# Designing a minibinder against rice succinate dehydrogenase subunit 5

How can a small protein cover a nonpolar patch while accommodating the charged side chains around it? That is the problem posed by this largely helical site on mitochondrial succinate dehydrogenase subunit 5 from Oryza sativa subsp. japonica.

Target sequence: SSNEKHLPAISDPEVESAFKDLMAASWTGLPDSLVIEAKKAASKATDDKAGKEALLNVFRAAEACEEFGGVLVTLRMALDDLCGITGENVGPLPGYIEDAVKSAYKRYMKYLESFGPEENYLRKKVENELGTKMIHLKMRCSGVGSEWGKITLIGTSGISGSYVELRA

Starting binder, 87 residues: GLERIIRRIERLLDDPEFELSPDEAREMIILIIAHVLNTDDTDHRRRLFQGMVKAGQKVDTKFARPVIRYSRRLLDRIFFDEYYRNN

Co-folded model of the target and the binder:
């Protein structure tokens, strides 16, 4: 892929540094120091308006992924407790659980669809941050025979095979 | 819906005589998740995460630790964002 060729051009060195630090970080738990760095860079007076916009877009994505990723992990763990890791407690999911799973899929798809053609680098980062968590949720649904275990997940083609092996 | 779960959360937070069994707390956590996924209002989301922390204290340790840790981190983020905006 040529995703590196499509990164936004950033001229202000403080904005560029914050942008690079956010892109390199895991978005599962953003350190407070990174959040402070990003907000300070975004607040500085600079002529690099396009760079600030890029920084803000990455920062918003990082916050969204931290929140949504945590919700997905929590939901998967609830399924683990109810159904067992291998689906040993086979049976239809209670309605409130199925509603939560449905909502998670809908929000994931809606979020990925929100990225425009010039934001492919950002869509790919979001896919890397959330895709594995969606796969783990889908696995639990599949183990209990839920329709949500059969739905094709968009945005998971870039996920490492070694990570897939660990969940098996 | 959302009004009902918020009222249950407020009872859980404010009423020392209000009790949840571990099974009721687990169900409440899942219901809170469904509403967090469908609600964008900051005040409602804050209450939902507060409820998740409190309900998480009522479930067994295996489930409780990640739920509480995650929910507290998101609450801390909300307070941090408000502080930074004002300073």
């Amino acid at each position: 892929s040529s995703n590196e060729k499509h990164l936004p051009a950033i001229s202000d060195p403080e904005v560029e540094s914050a942008f690079k630090d956010l892109m390199a970080a895991s978005w599962t738990g953003l350190p407070d120091s990174l959040v402070i760095e990003a907000k300070k860079a975004a607040s500085k007076a600079t002529d690099d308006k396009a760079g600030k916009e890029a920084l803000l877009n990455v920062f918003r994505a990082a916050e969204a992924c931290e929140e949504f990723g945590g919700v997905l992990v929590t939901l998967r763990m609830a399924l683990d407790d109810l159904c067992g890791i291998t689906g040993e407690n086979v049976g239809p999911l209670p309605g409130y659980i199925e509603d939560a799973v449905k909502s998670a899929y809908k929000r994931y798809m809606k979020y990925l669809e929100s990225f425009g053609p010039e934001e492919n680098y950002l869509r790919k980062k979001v896919e890397n941050e959330l895709g594995t968590k969606m796969i783990h949720l889908k696995m639990r649904c599949s183990g209990v025979g839920s329709e949500w275990g059969k739905i094709t997940l968009i945005g998971t083609s870039g996920i490492s095979g070694s990570y897939v092996e660990l969940r098996a | 819906g959302l009004e009902r779960i918020i009222r249950r959360i407020e009872r859980l937070l404010d009423d020392p005589e209000f009790e949840l069994s571990p099974d009721e707390a687990r169900e409440m956590i899942i219901l809170i998740i469904a509403h967090v996924l469908n609600t964008d209002d900051t005040d409602h989301r804050r209450r939902l995460f507060q409820g998740m922390v409190k309900a998480g204290q009522k479930v067994d340790t295996k489930f409780a630790r990640p739920v509480i840790r995650y929910s507290r981190r998101l609450l801390d983020r909300i307070f941090f964002d408000e502080y930074y905006r004002n300073n």

The binder meets the target mainly through its helices 2 and 4. All structures and binding effects here are computed rather than measured, and may be mistaken.

## Helix 4 and the target's glutamates

What does Ile29→Gln + Tyr70→Asn + Arg73→Lys do to the starting design? The predicted effect is strongly negative. Originally, Ile29 grazes target Thr74, Tyr70 covers target Gly70, and Arg73 bonds to the target's Glu66 and Leu30 backbone. The variant cannot be placed reliably on the target, so its contacts offer no explanation.

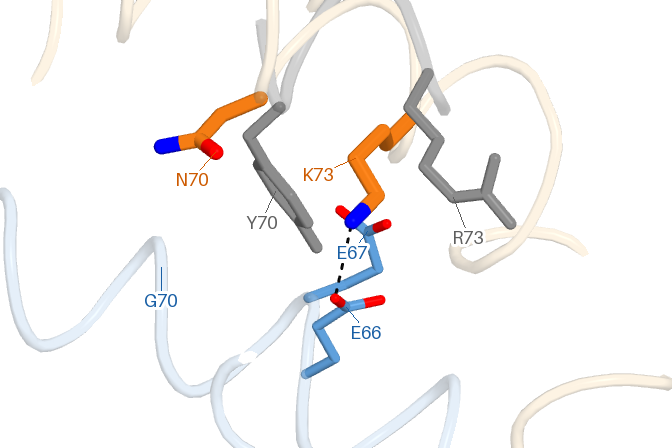
Arg73→Lys and Tyr70→Asn near target Glu66, Glu67 and Gly70, with the old binder overlaid on the new pose (old side chains gray, new orange, target blue). These views use one predicted model apiece and draw its polar contacts as dashes; only those that persist from model to model count as bonds in the text.

How does Leu74→Met fare against the same start? It is predicted to boost binding greatly and becomes the best design so far. Leucine touches target Glu67, whereas methionine lies against both Glu66 and Glu67. Its flexible, unbranched chain may fit along these glutamates more easily.

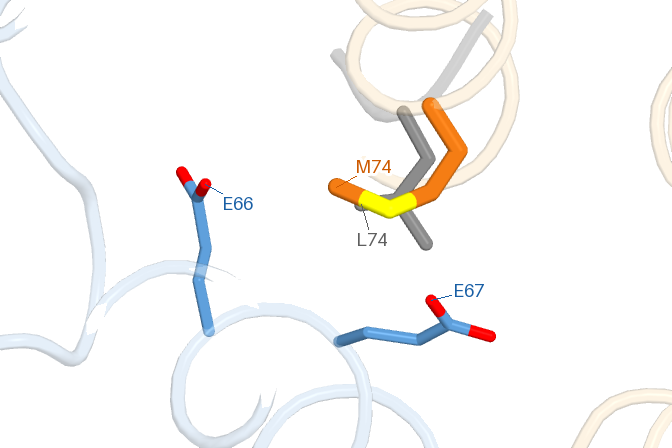
Leu74→Met beside target Glu66 and Glu67.

With Met74 in place, what follows from Phe80→Ile? Predicted binding is essentially unchanged, so Phe80 stays. Isoleucine retains contact with target Lys39 but loses target Ile36, suggesting that the ring is dispensable.

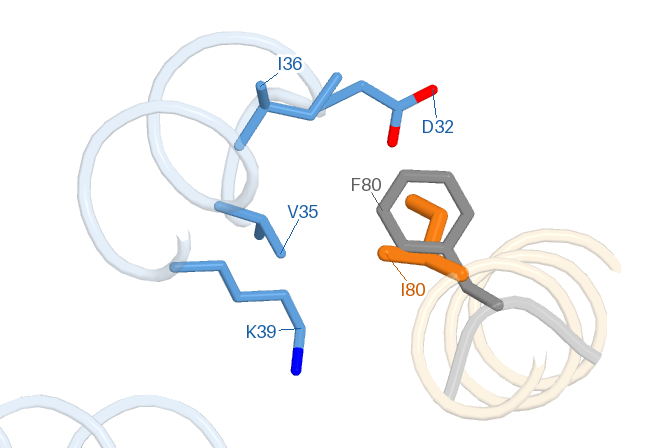
Phe80→Ile with target Asp32, Val35, Ile36 and Lys39.

What about Arg73→His? This substitution is predicted to impair binding. Arginine forms salt bridges with target Asp32 and Glu66 and a hydrogen bond to the target's Leu30 backbone. Histidine manages only a hydrogen bond to Glu66, probably because it is shorter and mostly uncharged.

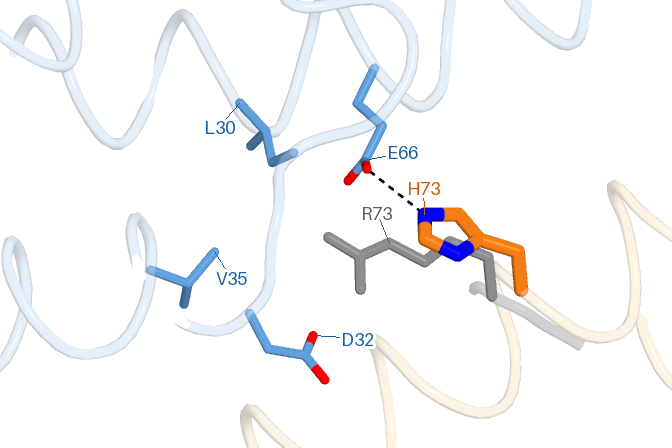
Arg73→His with target Leu30, Asp32, Val35 and Glu66.

How does Glu17→Asp + Tyr70→Trp + Arg77→Ile compare? Its predicted effect is negative. Position 17 has no lasting target contact either way. Tryptophan moves tyrosine's hydrogen bond from the backbone of target Glu67 to that of Glu66 and also touches target Val71. Ile77 rests against target Glu63 and Tyr163 but gives up arginine's salt bridges to Glu63, Glu66 and Glu67. That loss may contribute, although no substitution is isolated.

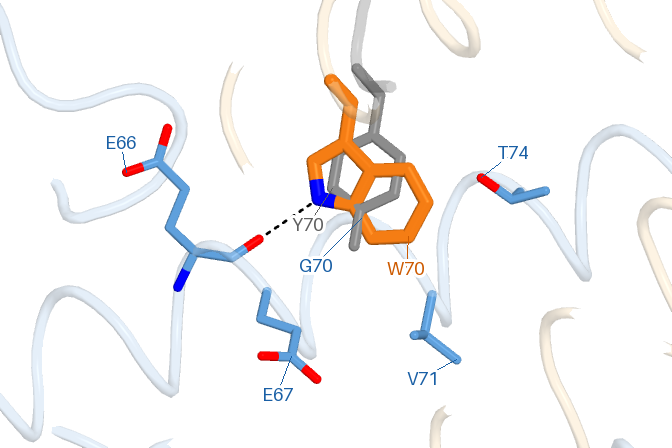
Tyr70→Trp with target Glu66, Glu67, Gly70, Val71 and Thr74.

## Helix 2 and the end of helix 4

What happens with Ala34→Asp in helix 2? It is predicted to improve binding and joins Met74 in the best design so far. Aspartate keeps alanine's contact with target Ala100 and adds a hydrogen bond to target Ser103, which plausibly outweighs repulsion from nearby target Asp99.

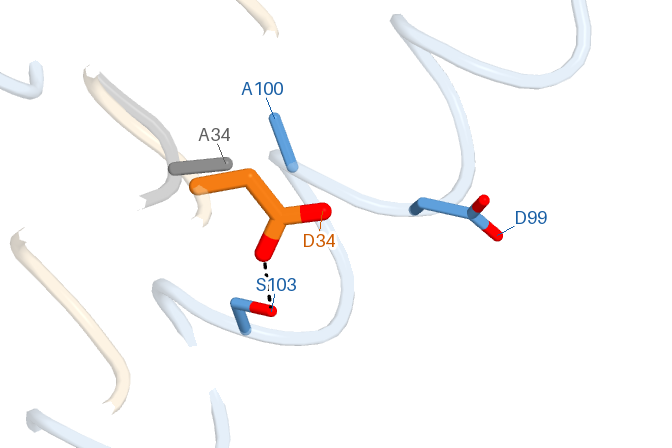
Ala34→Asp beside target Asp99, Ala100 and Ser103.

Does Tyr84→Lys, at the end of helix 4, matter? The predicted effect is neutral, and Tyr84 remains. Tyrosine leans on target Lys39, while lysine meets target Arg60, where like charges may offset any benefit from packing.

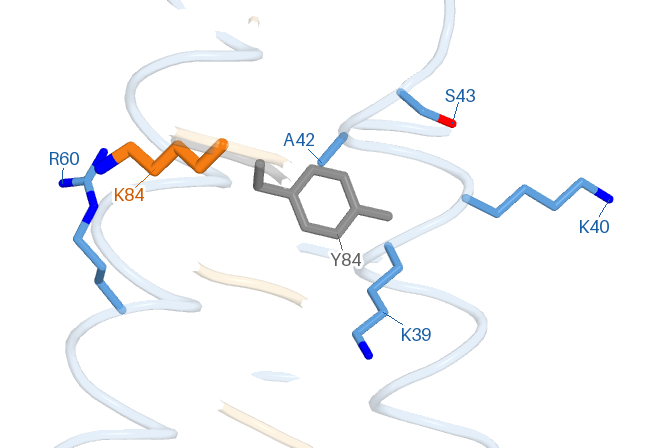
Tyr84→Lys with target Lys39, Lys40, Ala42, Ser43 and Arg60.

What comes of Arg26→Ile + Asp34→Val + Asn38→Gln, all in helix 2? Together they are predicted to diminish binding. Ile26 preserves arginine's packing but loses the salt bridge to target Asp81, and neither Val34 nor Gln38 keeps its predecessor's hydrogen bond to target Ser103. These polar losses are a likely cause, though their shares cannot be separated.

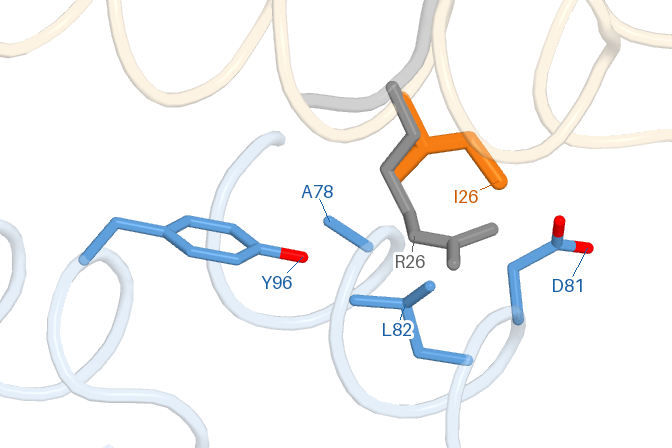
Arg26→Ile with target Ala78, Asp81, Leu82 and Tyr96.

## The loop after helix 2 and the charged margins

How does the design respond to Asp40→Gln + Arg73→Lys + Met74→Gly? Predicted binding holds about level, and the set is not kept. Gln40 lacks aspartate's salt bridge to target Arg107, and positions 73 and 74 lose their steady contacts. However, the binder shifts, bringing its Pro66 against target Gly70 and Val73. This repositioning may compensate, since the local losses alone do not explain the result.

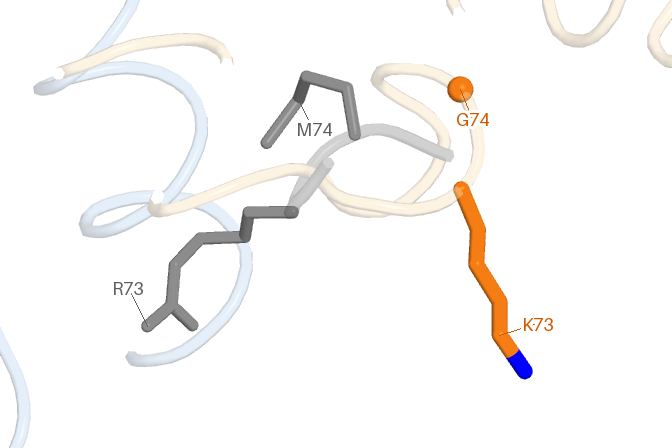
Arg73→Lys and Met74→Gly, with the old binder overlaid on the new pose and no target residue near enough to draw.

What does Arg26→Asn do alone? The predicted effect is negative. Arginine stretches across target Ala78, Asp81 and Leu82 and pairs with the aspartate, which asparagine only brushes. Length and positive charge together appear to suit this mixed patch.

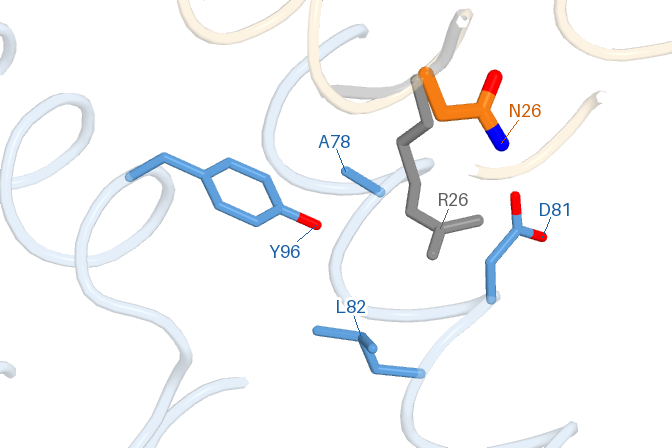
Arg26→Asn with target Ala78, Asp81, Leu82 and Tyr96.

And Thr39→Tyr, in the loop? It is predicted to impair binding severely. The backbone hydrogen bond from position 39 to target Arg107 disappears, and binder Arg26 and Ile30 lose some packing. The bulky ring hardly reaches the target and may instead disturb how the loop and helix 2 sit.

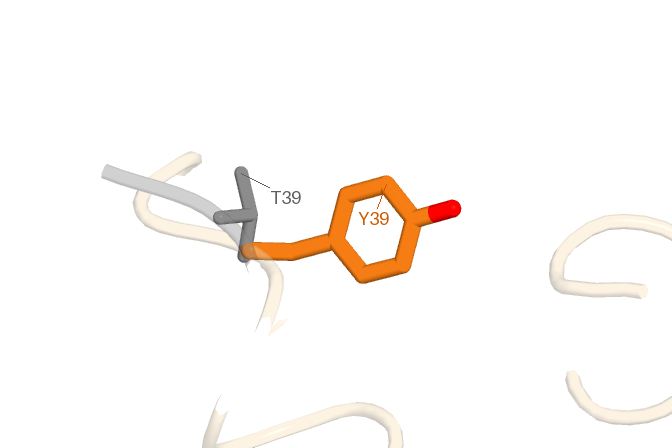
Thr39→Tyr, with no target residue near enough to draw.

## Across the helical face

Where does Leu37→Ile + Pro66→His + Phe80→Ile lead? The predicted effect is slightly positive, and all three enter the best design so far. Ile37 keeps most of leucine's packing but loses target Phe68 and a backbone hydrogen bond to target Arg107. Where proline touches only target Met77, His66 also reaches Val73 and hydrogen-bonds to Thr74. Position 80 trades target Lys39 for Val35. Histidine's wider reach could explain the gain, but this round does not isolate it.

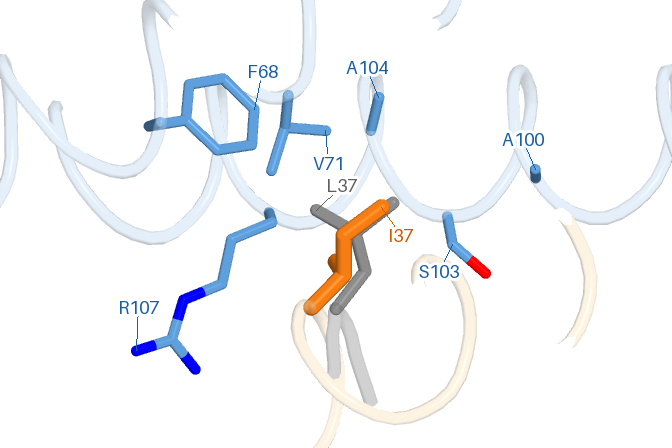
Leu37→Ile with target Phe68, Val71, Ala100, Ser103, Ala104 and Arg107.

What changes with Tyr70→Phe? Predicted binding scarcely moves, so tyrosine stays. Phenylalanine loses the hydrogen bond to the target's Glu67 backbone, still covers Glu67 and Gly70, and adds Val71. The hydroxyl therefore seems optional.

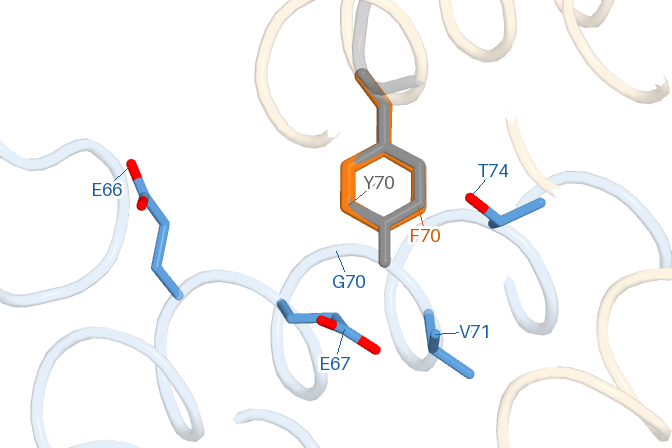
Tyr70→Phe with target Glu66, Glu67, Gly70, Val71 and Thr74.

How does Ile5→Thr + Phe49→Tyr + Arg77→Ile perform? The predicted effect is neutral, and none is carried forward. Position 5 makes no steady target contact. Ile77 touches target Glu63 but forfeits arginine's salt bridges to target Asp32 and Glu66. Meanwhile, Tyr49 in helix 3 adds a hydrogen bond to target Glu67, and binder Arg73 picks up Asp32, possibly balancing the loss.

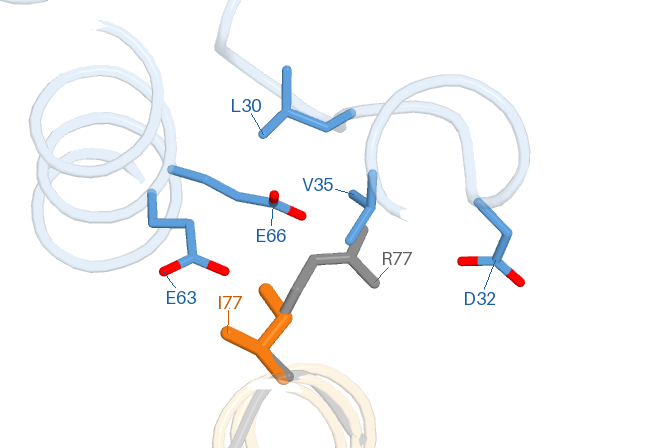
Arg77→Ile with target Leu30, Asp32, Val35, Glu63 and Glu66.

What is the effect of Glu27→Phe in helix 2? Binding is predicted to stay about the same, and Glu27 is retained. Both side chains lie against target Tyr96. Binder Leu31 loses its own contact with that ring, which may cancel any advantage of aromatic packing.

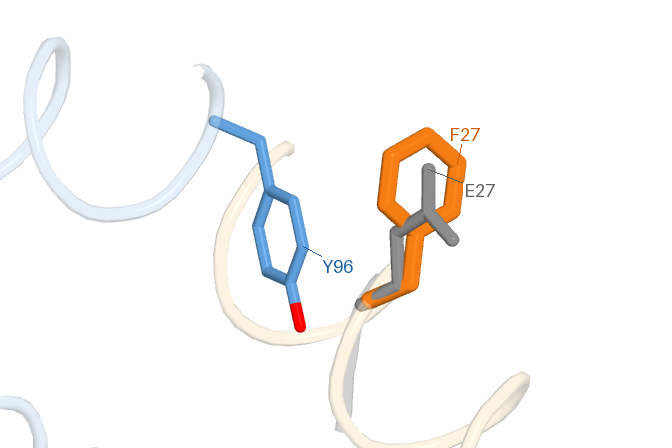
Glu27→Phe beside target Tyr96.

## The whole interface

The best design overall carries Ala34→Asp + Leu37→Ile + Pro66→His + Leu74→Met + Phe80→Ile and is predicted to bind far better than the start.

Final sequence: GLERIIRRIERLLDDPEFELSPDEAREMIILIIDHVINTDDTDHRRRLFQGMVKAGQKVDTKFARHVIRYSRRMLDRIFIDEYYRNN

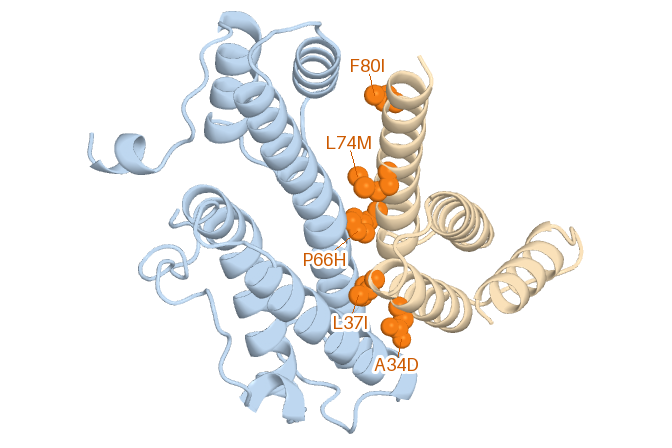
The final complex, with the target pale blue, the binder pale orange and side chains that differ from the start as orange spheres.

The predictions favor a nonpolar center, with binder Ile30, Ile33, Ile37 and Phe63 covering the target around Val71, Ala78 and Ala104. The clearest individual gains come from flexible methionine at binder position 74, against target Glu66 and Glu67, and hydrogen-bonding aspartate at 34, facing target Ser103. Long, positive arginines at 26 and 73 suit the acidic margins. Position 70 accepts tyrosine or phenylalanine, while 27, 80 and 84 tolerate the alternatives tried.

The predictions argue against tyrosine at 39, asparagine at 26 and histidine at 73. They also suggest caution in removing salt bridges or hydrogen bonds, although such losses can be absorbed when other contacts form.